Student: The target is a bacterial plasmid stabilization protein: MAGSIDLDWSDDALADLDRFAAFLQQQSPELAAIVAEEIIARAQLLSRHPKLGRPISTREEYRQIVMQVLGGTYVFQYRYDGNRIVMLRVFHGREAR

The starting nanobody, numbered sequentially along its chain, is: QVQLQESGGGLVQAGGSLRLSCAVSGITFSEALMYWYRQAPGKQRELVAIIHGSRFTIYADSAKGRFTISRDNTKNTVYLQMDNLKPEDTAVYYCNAVINGVRYWGQGTQVTVSS

Computed backbone of the complex, before any changes:
């Protein structure tokens, strides 16, 4: 029976999360935890809907989706090869890459 | 069947160390957000630490510099290394997992720090 597709996080994507958490932790560890949980939960939606993001090149396995997370805009870049998803990068909406 | 089983609690003197373990089964462990919470008598449950993947961690102010969360994906186990323990660390410590918006709790393990 069809189920959720495996989703993994690259080292670069985990470093992106760490950057956001480090910034927020200076203000409130509890807020940092809440935002991180929501970012990760929103990324996990892709395990059920792997083609929600639009292709970002002629290689359609590389995709991007923009999501709202607790009043912030985040861009998720990922790879979907038909079998699994790898989160590649997470950016804040106006953040340079 | 999702199961979270804590171990490693006990009685320790102030300044001592304990290592808590949480064995996890029934979920895709590598994708779960893993937490340690604690609850002292008469107090609200509070966050201690979070880990995702191999290196994404968040610590409450009370834990920074003294506690270290880690995980071993080959053993599906999360650890909380607690050093320089203080009487105010006395609490029931709970392991917790979140994946796909669903939260799972362990039964808790008692940590008692005597002065």
């Amino acid at each position: 029976m069809a189920g959720s597709i495996d989703l993994d996080w690259s080292d670069d994507a985990l470093a992106d999360l760490d950057r956001f958490a480090a910034f927020l932790q200076q203000q409130s560890p509890e807020l940092a935890a809440i935002v991180a949980e929501e970012i990760i939960a929103r990324a996990q939606l892709l395990s059920r809907h792997p083609k929600l993001g639009r292709p970002i090149s002629t290689r359609e396995e590389y995709r991007q989706i923009v999501m709202q997370v607790l009043g912030g805009t985040y861009v998720f870049q990922y790879r979907y090869d038909g079998n699994r998803i790898v989160m590649l990068r997470v950016f804040h909406g106006r953040e340079a890459r | 069947q999702v199961q979270l089983q804590e171990s490693g609690g006990g009685l320790v003197q102030a300044g001592g160390s304990l290592r808590l373990s949480c064995a996890v089964s029934g979920i895709t462990f590598s994708e779960a957000l893993m937490y340690w919470y604690r609850q002292a008598p008469g107090k609200q449950r509070e966050l201690v630490a979070i880990i995702h993947g191999s290196r994404f961690t968040i610590y409450a102010d009370s834990a920074k510099g003294r506690f270290t969360i880690s995980r071993d994906n080959t053993k599906n186990t999360v650890y909380l290394q607690m050093d320089n323990l203080k009487p105010e660390d006395t609490a029931v410590y709970y392991c917790n997992a979140v994946i796909n918006g669903v939260r799972y709790w362990g039964q808790g393990t008692q940590v008692t720090v005597s002065s």

Tutor: All structures and outcomes here are computed predictions, untested by experiment.

Student: What does the first trial, R55D in the nanobody's CDR2, do?

Tutor: It is predicted to bind far worse. R55 lies against target L14, whereas the variant finds no reliable binding position. Aspartate is shorter and negative, which may suit this acidic target helix poorly.

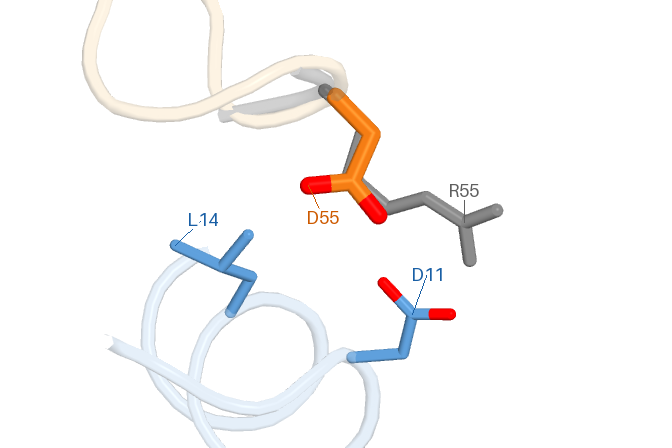
R55D on the earlier pose near target D11 and L14, with old side chains gray, new ones orange and target residues blue. In every panel, a dashed line is a polar contact in that particular model; the discussion ignores those that don't recur across predictions.

Student: How about I99L+N100R in CDR3?

Tutor: The modelled interface improves, and this becomes the template. Position 99 only grazes target Q44 either way. R100 keeps the backbone hydrogen bond to Q44 and also rests against it. Elsewhere, binder I58 gains contact with target P29, and binder V98 with target E37. The extra packing may help, but neither replacement can be credited alone.

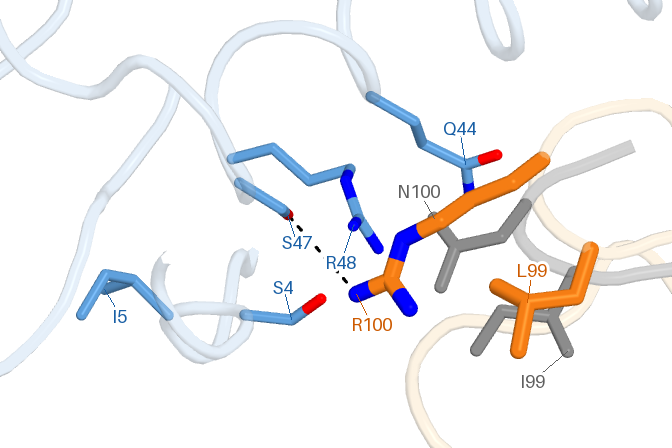
I99L+N100R near target Q44, S47 and R48.

Student: And V98P, in the same loop?

Tutor: That is a much poorer predicted binder. V98 touches target E37, but the proline variant cannot be placed with confidence. Proline restricts the backbone and lacks an amide hydrogen, so it may distort the base of CDR3.

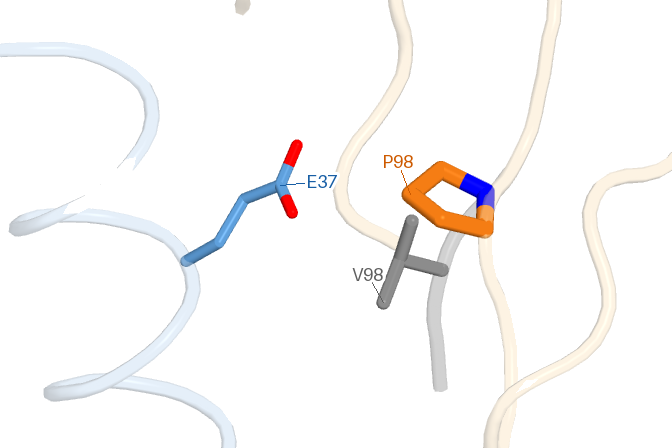
V98P near target E37.

Student: What happens with E31L+F56Y?

Tutor: The predicted effect is strongly negative, with no dependable docking. In CDR1, E31 hydrogen-bonds to the backbone of target L7, and its own backbone bonds to target Q44. Leucine removes a like charge near target D6 but cannot make side-chain hydrogen bonds. In CDR2, F56 sits against target L17, D18, A21 and A36, a largely nonpolar patch that may not welcome a hydroxyl. Either replacement could be responsible.

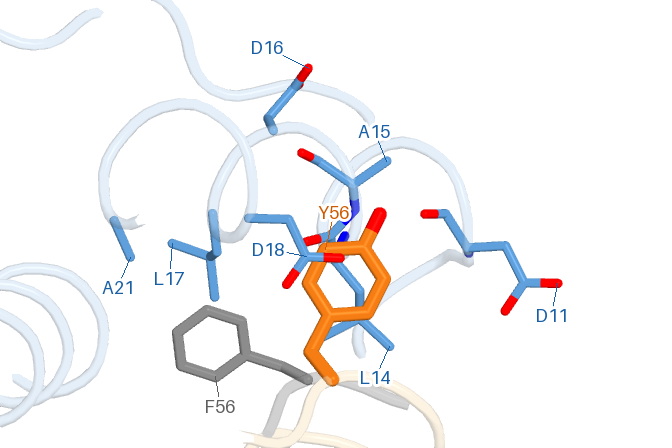
F56Y on the earlier pose near target L17, D18 and A21.

Student: What if the pair is E31L+R55K?

Tutor: The modelled interface deteriorates sharply, leaving the placement uncertain. In this template, R55 forms a salt bridge with target D18 besides touching L14. Lysine keeps the charge but has less reach and fewer hydrogen-bond donors. Since E31 is also replaced, this does not show that lysine alone is harmful.

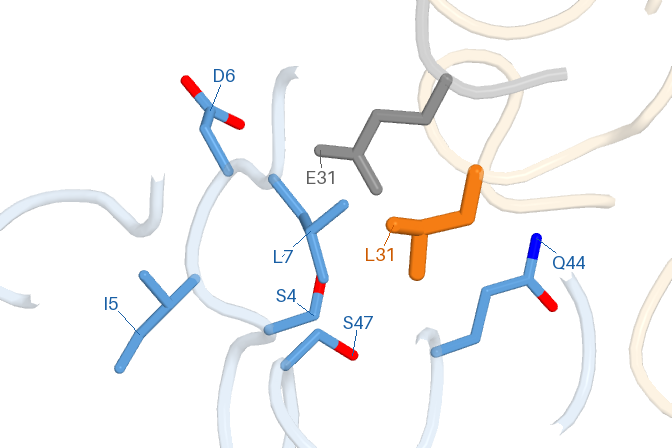
E31L near target D6, L7 and Q44.

Student: How does H52Y+G53Y in CDR2 fare?

Tutor: It is predicted to bind much worse, and no convincing complex emerges. H52 hydrogen-bonds to target W9 and nestles against W9 and I40, while G53 just brushes target L14. The tyrosines may crowd this area, or the loop may need glycine's flexibility.

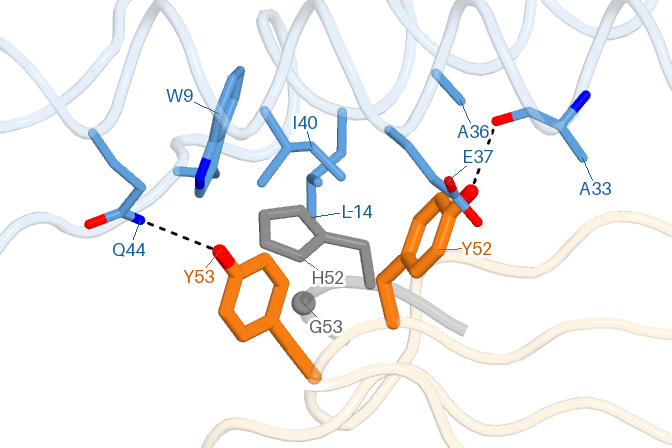
H52Y+G53Y near target W9, L14 and I40.

Student: What about Y35F+F56W?

Tutor: This is a far poorer predicted binder, without a settled position. Phenylalanine lacks the hydroxyl through which binder Y35 bonds to target E37, and tryptophan may overfill the space F56 occupies between target L17, A21 and A36. Their effects cannot be separated.

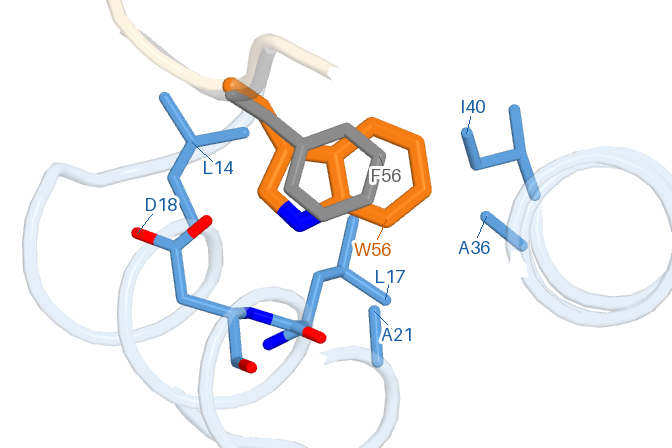
F56W on the earlier pose near target L17, A21 and A36.

Student: Next is H52M+R100T.

Tutor: The predicted effect is heavily negative, and the docking becomes unreliable. Methionine replaces the ring beside target W9 and I40 with a flexible chain. Threonine has less reach than R100 for lying against target Q44. Either loss could matter.

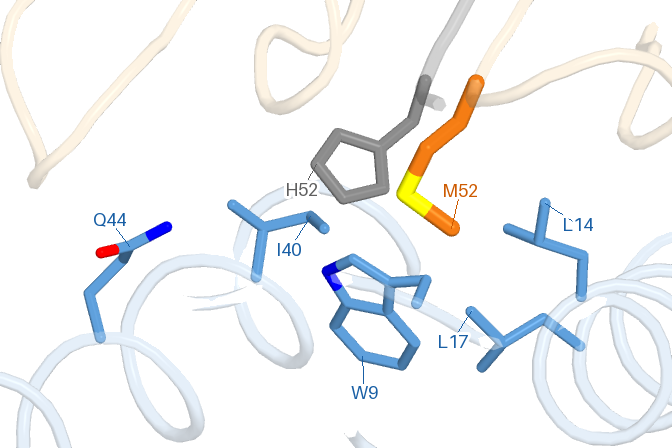
H52M near target W9, L14 and I40.

Student: What does E31V do by itself?

Tutor: It is predicted to bind far worse, and the nanobody shifts. Instead of engaging target L7 and Q44, V31 lies against target P29 and E30, with a backbone hydrogen bond to Q25. Binder F56 gains target I40, but binder I58 loses target Q25, P29 and A32. I infer that glutamate's hydrogen bond helps position the binder, despite the nearby negative D6 on the target.

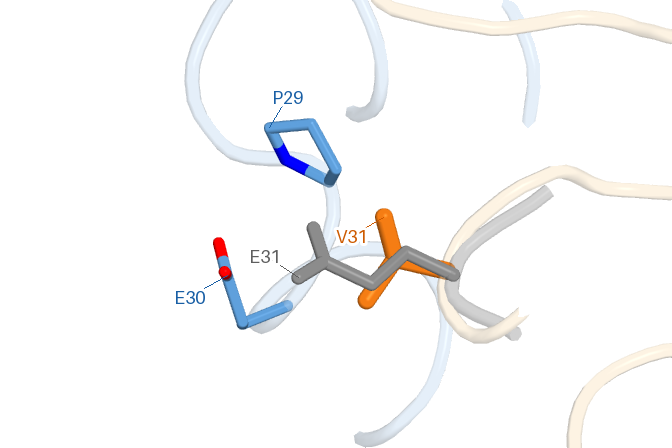
E31V near target P29 and E30, with the old binder laid onto the new pose.

Student: And T57S+I58R in CDR2?

Tutor: The modelled interface deteriorates badly, with no trustworthy placement. T57 only skims target D18 and Q25, whereas I58 fits against target Q25, P29, A32 and A33. A long, charged arginine seems ill suited to that mostly nonpolar surface, though the serine may contribute.

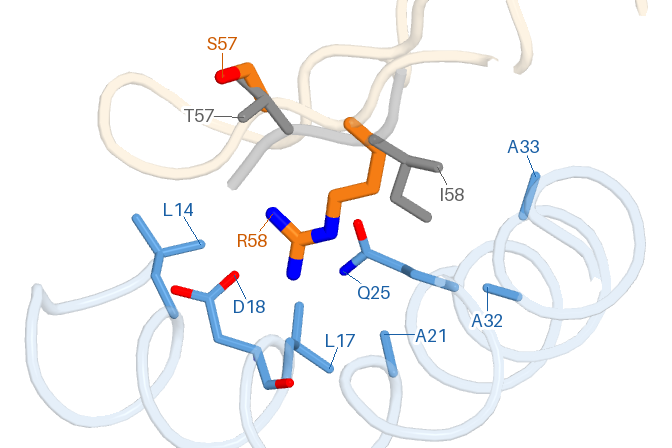
T57S+I58R on the earlier pose near target Q25, A32 and A33.

Student: What comes of H52F?

Tutor: It is a better predicted binder and becomes the template. Histidine's hydrogen bond to target W9 is gone, but phenylalanine keeps contact with W9 and I40 and also reaches target L14 and L17. Filling this hydrophobic pocket apparently outweighs the lost bond.

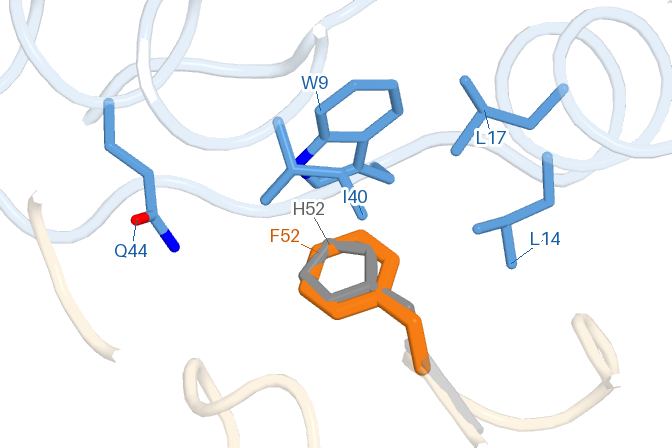
H52F near target W9, L14, L17 and I40.

Student: How does I58V compare?

Tutor: The predicted effect is strongly negative. In this template, I58 spans target A21, Q25, P29, A32 and A33. Valine retains Q25 and P29 but loses the alanines. It is only a methylene smaller, which suggests that reach matters here as well as hydrophobicity.

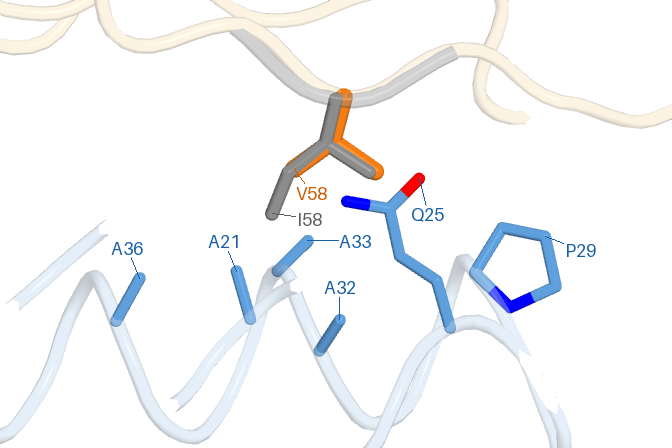
I58V near target A21, Q25, P29, A32 and A33.

Student: What about R55G?

Tutor: The variant is predicted to bind much worse and has no secure position. Glycine leaves no side chain to cover target L14 or pair with target D18, and may loosen the loop. Together with R55D, this suggests that arginine's length and charge both serve this site.

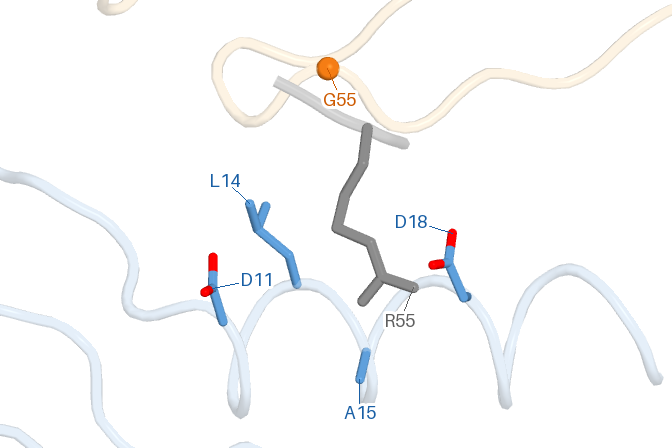
R55G on the earlier pose near target L14 and D18.

Student: And F52I+L99R?

Tutor: That gives a far poorer predicted binder, which cannot be docked reliably. Isoleucine is hydrophobic but lacks the broad ring that F52 sets among target W9, L14, L17 and I40. L99 makes only glancing contact with target Q44, so the pocket is the likelier cause, although arginine could disturb CDR3.

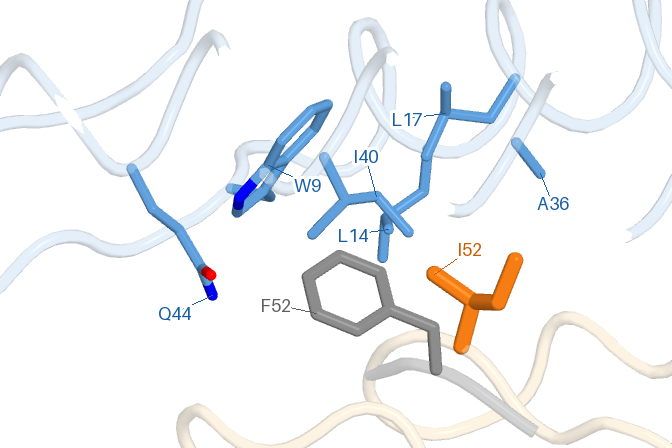
F52I on the earlier pose near target W9, L14, L17 and I40.

Student: What happens with L33I+F52W?

Tutor: The modelled interface deteriorates greatly, and its arrangement is uncertain. L33, in CDR1, rests on target E37 and I40, and isoleucine's earlier branching may fit there less well. Tryptophan may be too large for the pocket F52 fills. Neither is tested alone.

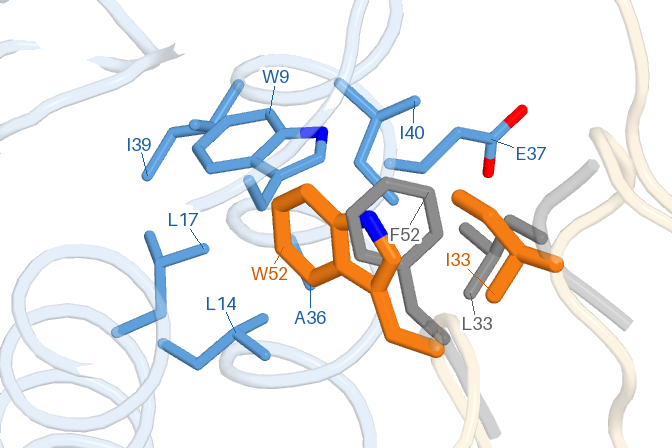
L33I+F52W near target W9, L17, E37 and I40.

Student: How about F52A?

Tutor: It is predicted to bind far worse, with no well-defined complex. A methyl group would leave the space among target W9, L14, L17 and I40 mostly empty. This single replacement supports the inference that the pocket needs filling.

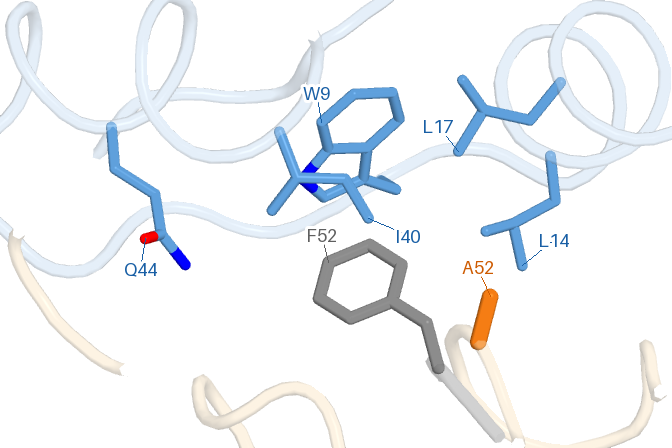
F52A on the earlier pose near target W9, L14, L17 and I40.

Student: What does Y35S+I50V do?

Tutor: The predicted effect is positive, making this the template. Y35 hydrogen-bonds to target E37 and leans against it, while S35 has no lasting target contact. Position 50 stays in faint contact with target A33. Binder L33 also loses target I40, and binder V98 loses target E37. These contacts do not explain the gain, and neither replacement is isolated, but the tyrosine's hydrogen bond appears dispensable in this combination.

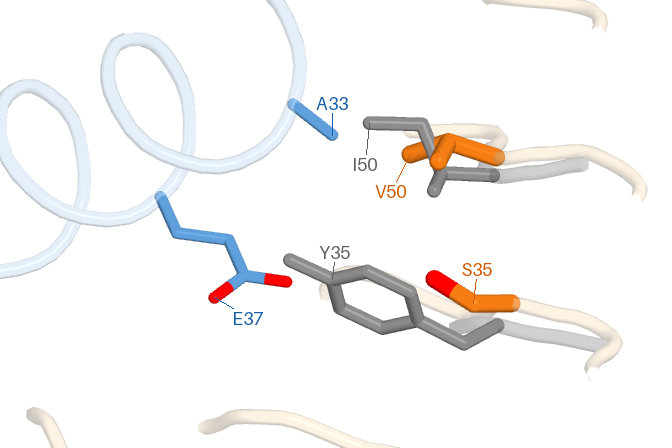
Y35S+I50V near target A33 and E37.

Student: Which design is best overall?

Tutor: The one carrying Y35S+I50V+H52F+I99L+N100R. It is a far better predicted binder than the start, with a confidently modelled interface: QVQLQESGGGLVQAGGSLRLSCAVSGITFSEALMSWYRQAPGKQRELVAVIFGSRFTIYADSAKGRFTISRDNTKNTVYLQMDNLKPEDTAVYYCNAVLRGVRYWGQGTQVTVSS

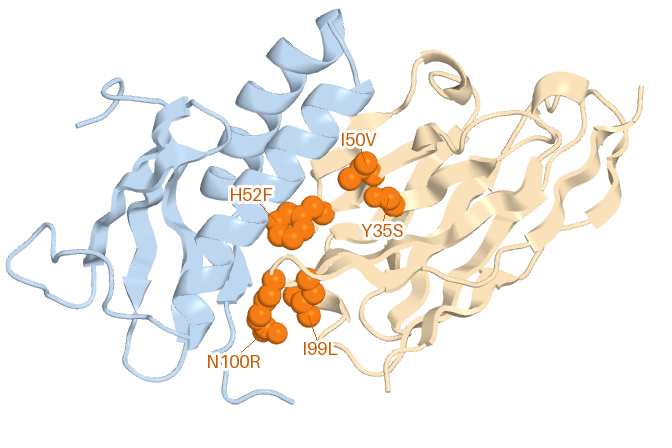
The whole final complex, with the target pale blue, the binder pale orange and side chains that differ from the start as orange spheres.

Student: So what does this target want from a binder?

Tutor: The predictions favor closely fitted hydrophobic side chains in CDR2. Binder F52 fills the pocket of target W9, L14, L17 and I40. Binder F56 covers target L17, D18, A21 and A36, although it is only ever replaced alongside another residue. Binder I58 supplies the reach to span target A21, Q25, P29, A32 and A33.

Around that core, they favor arginine at binder position 55, pairing with target D18, and glutamate at 31, bonding to the backbone of target L7. The backbones of binder E31 and R100 bond to target Q44. Binder L33 and R103 meet target E37 through packing and a salt bridge respectively, and framework L47 touches target E30, though their individual importance is untested. Smaller residues are accepted together at binder positions 35 and 50.

The predictions argue against alanine at binder position 52, valine at 31 or 58, aspartate or glycine at 55, and proline at 98. Tyrosine or tryptophan at 52 or 56 also looks unfavorable, though that evidence comes only from paired replacements.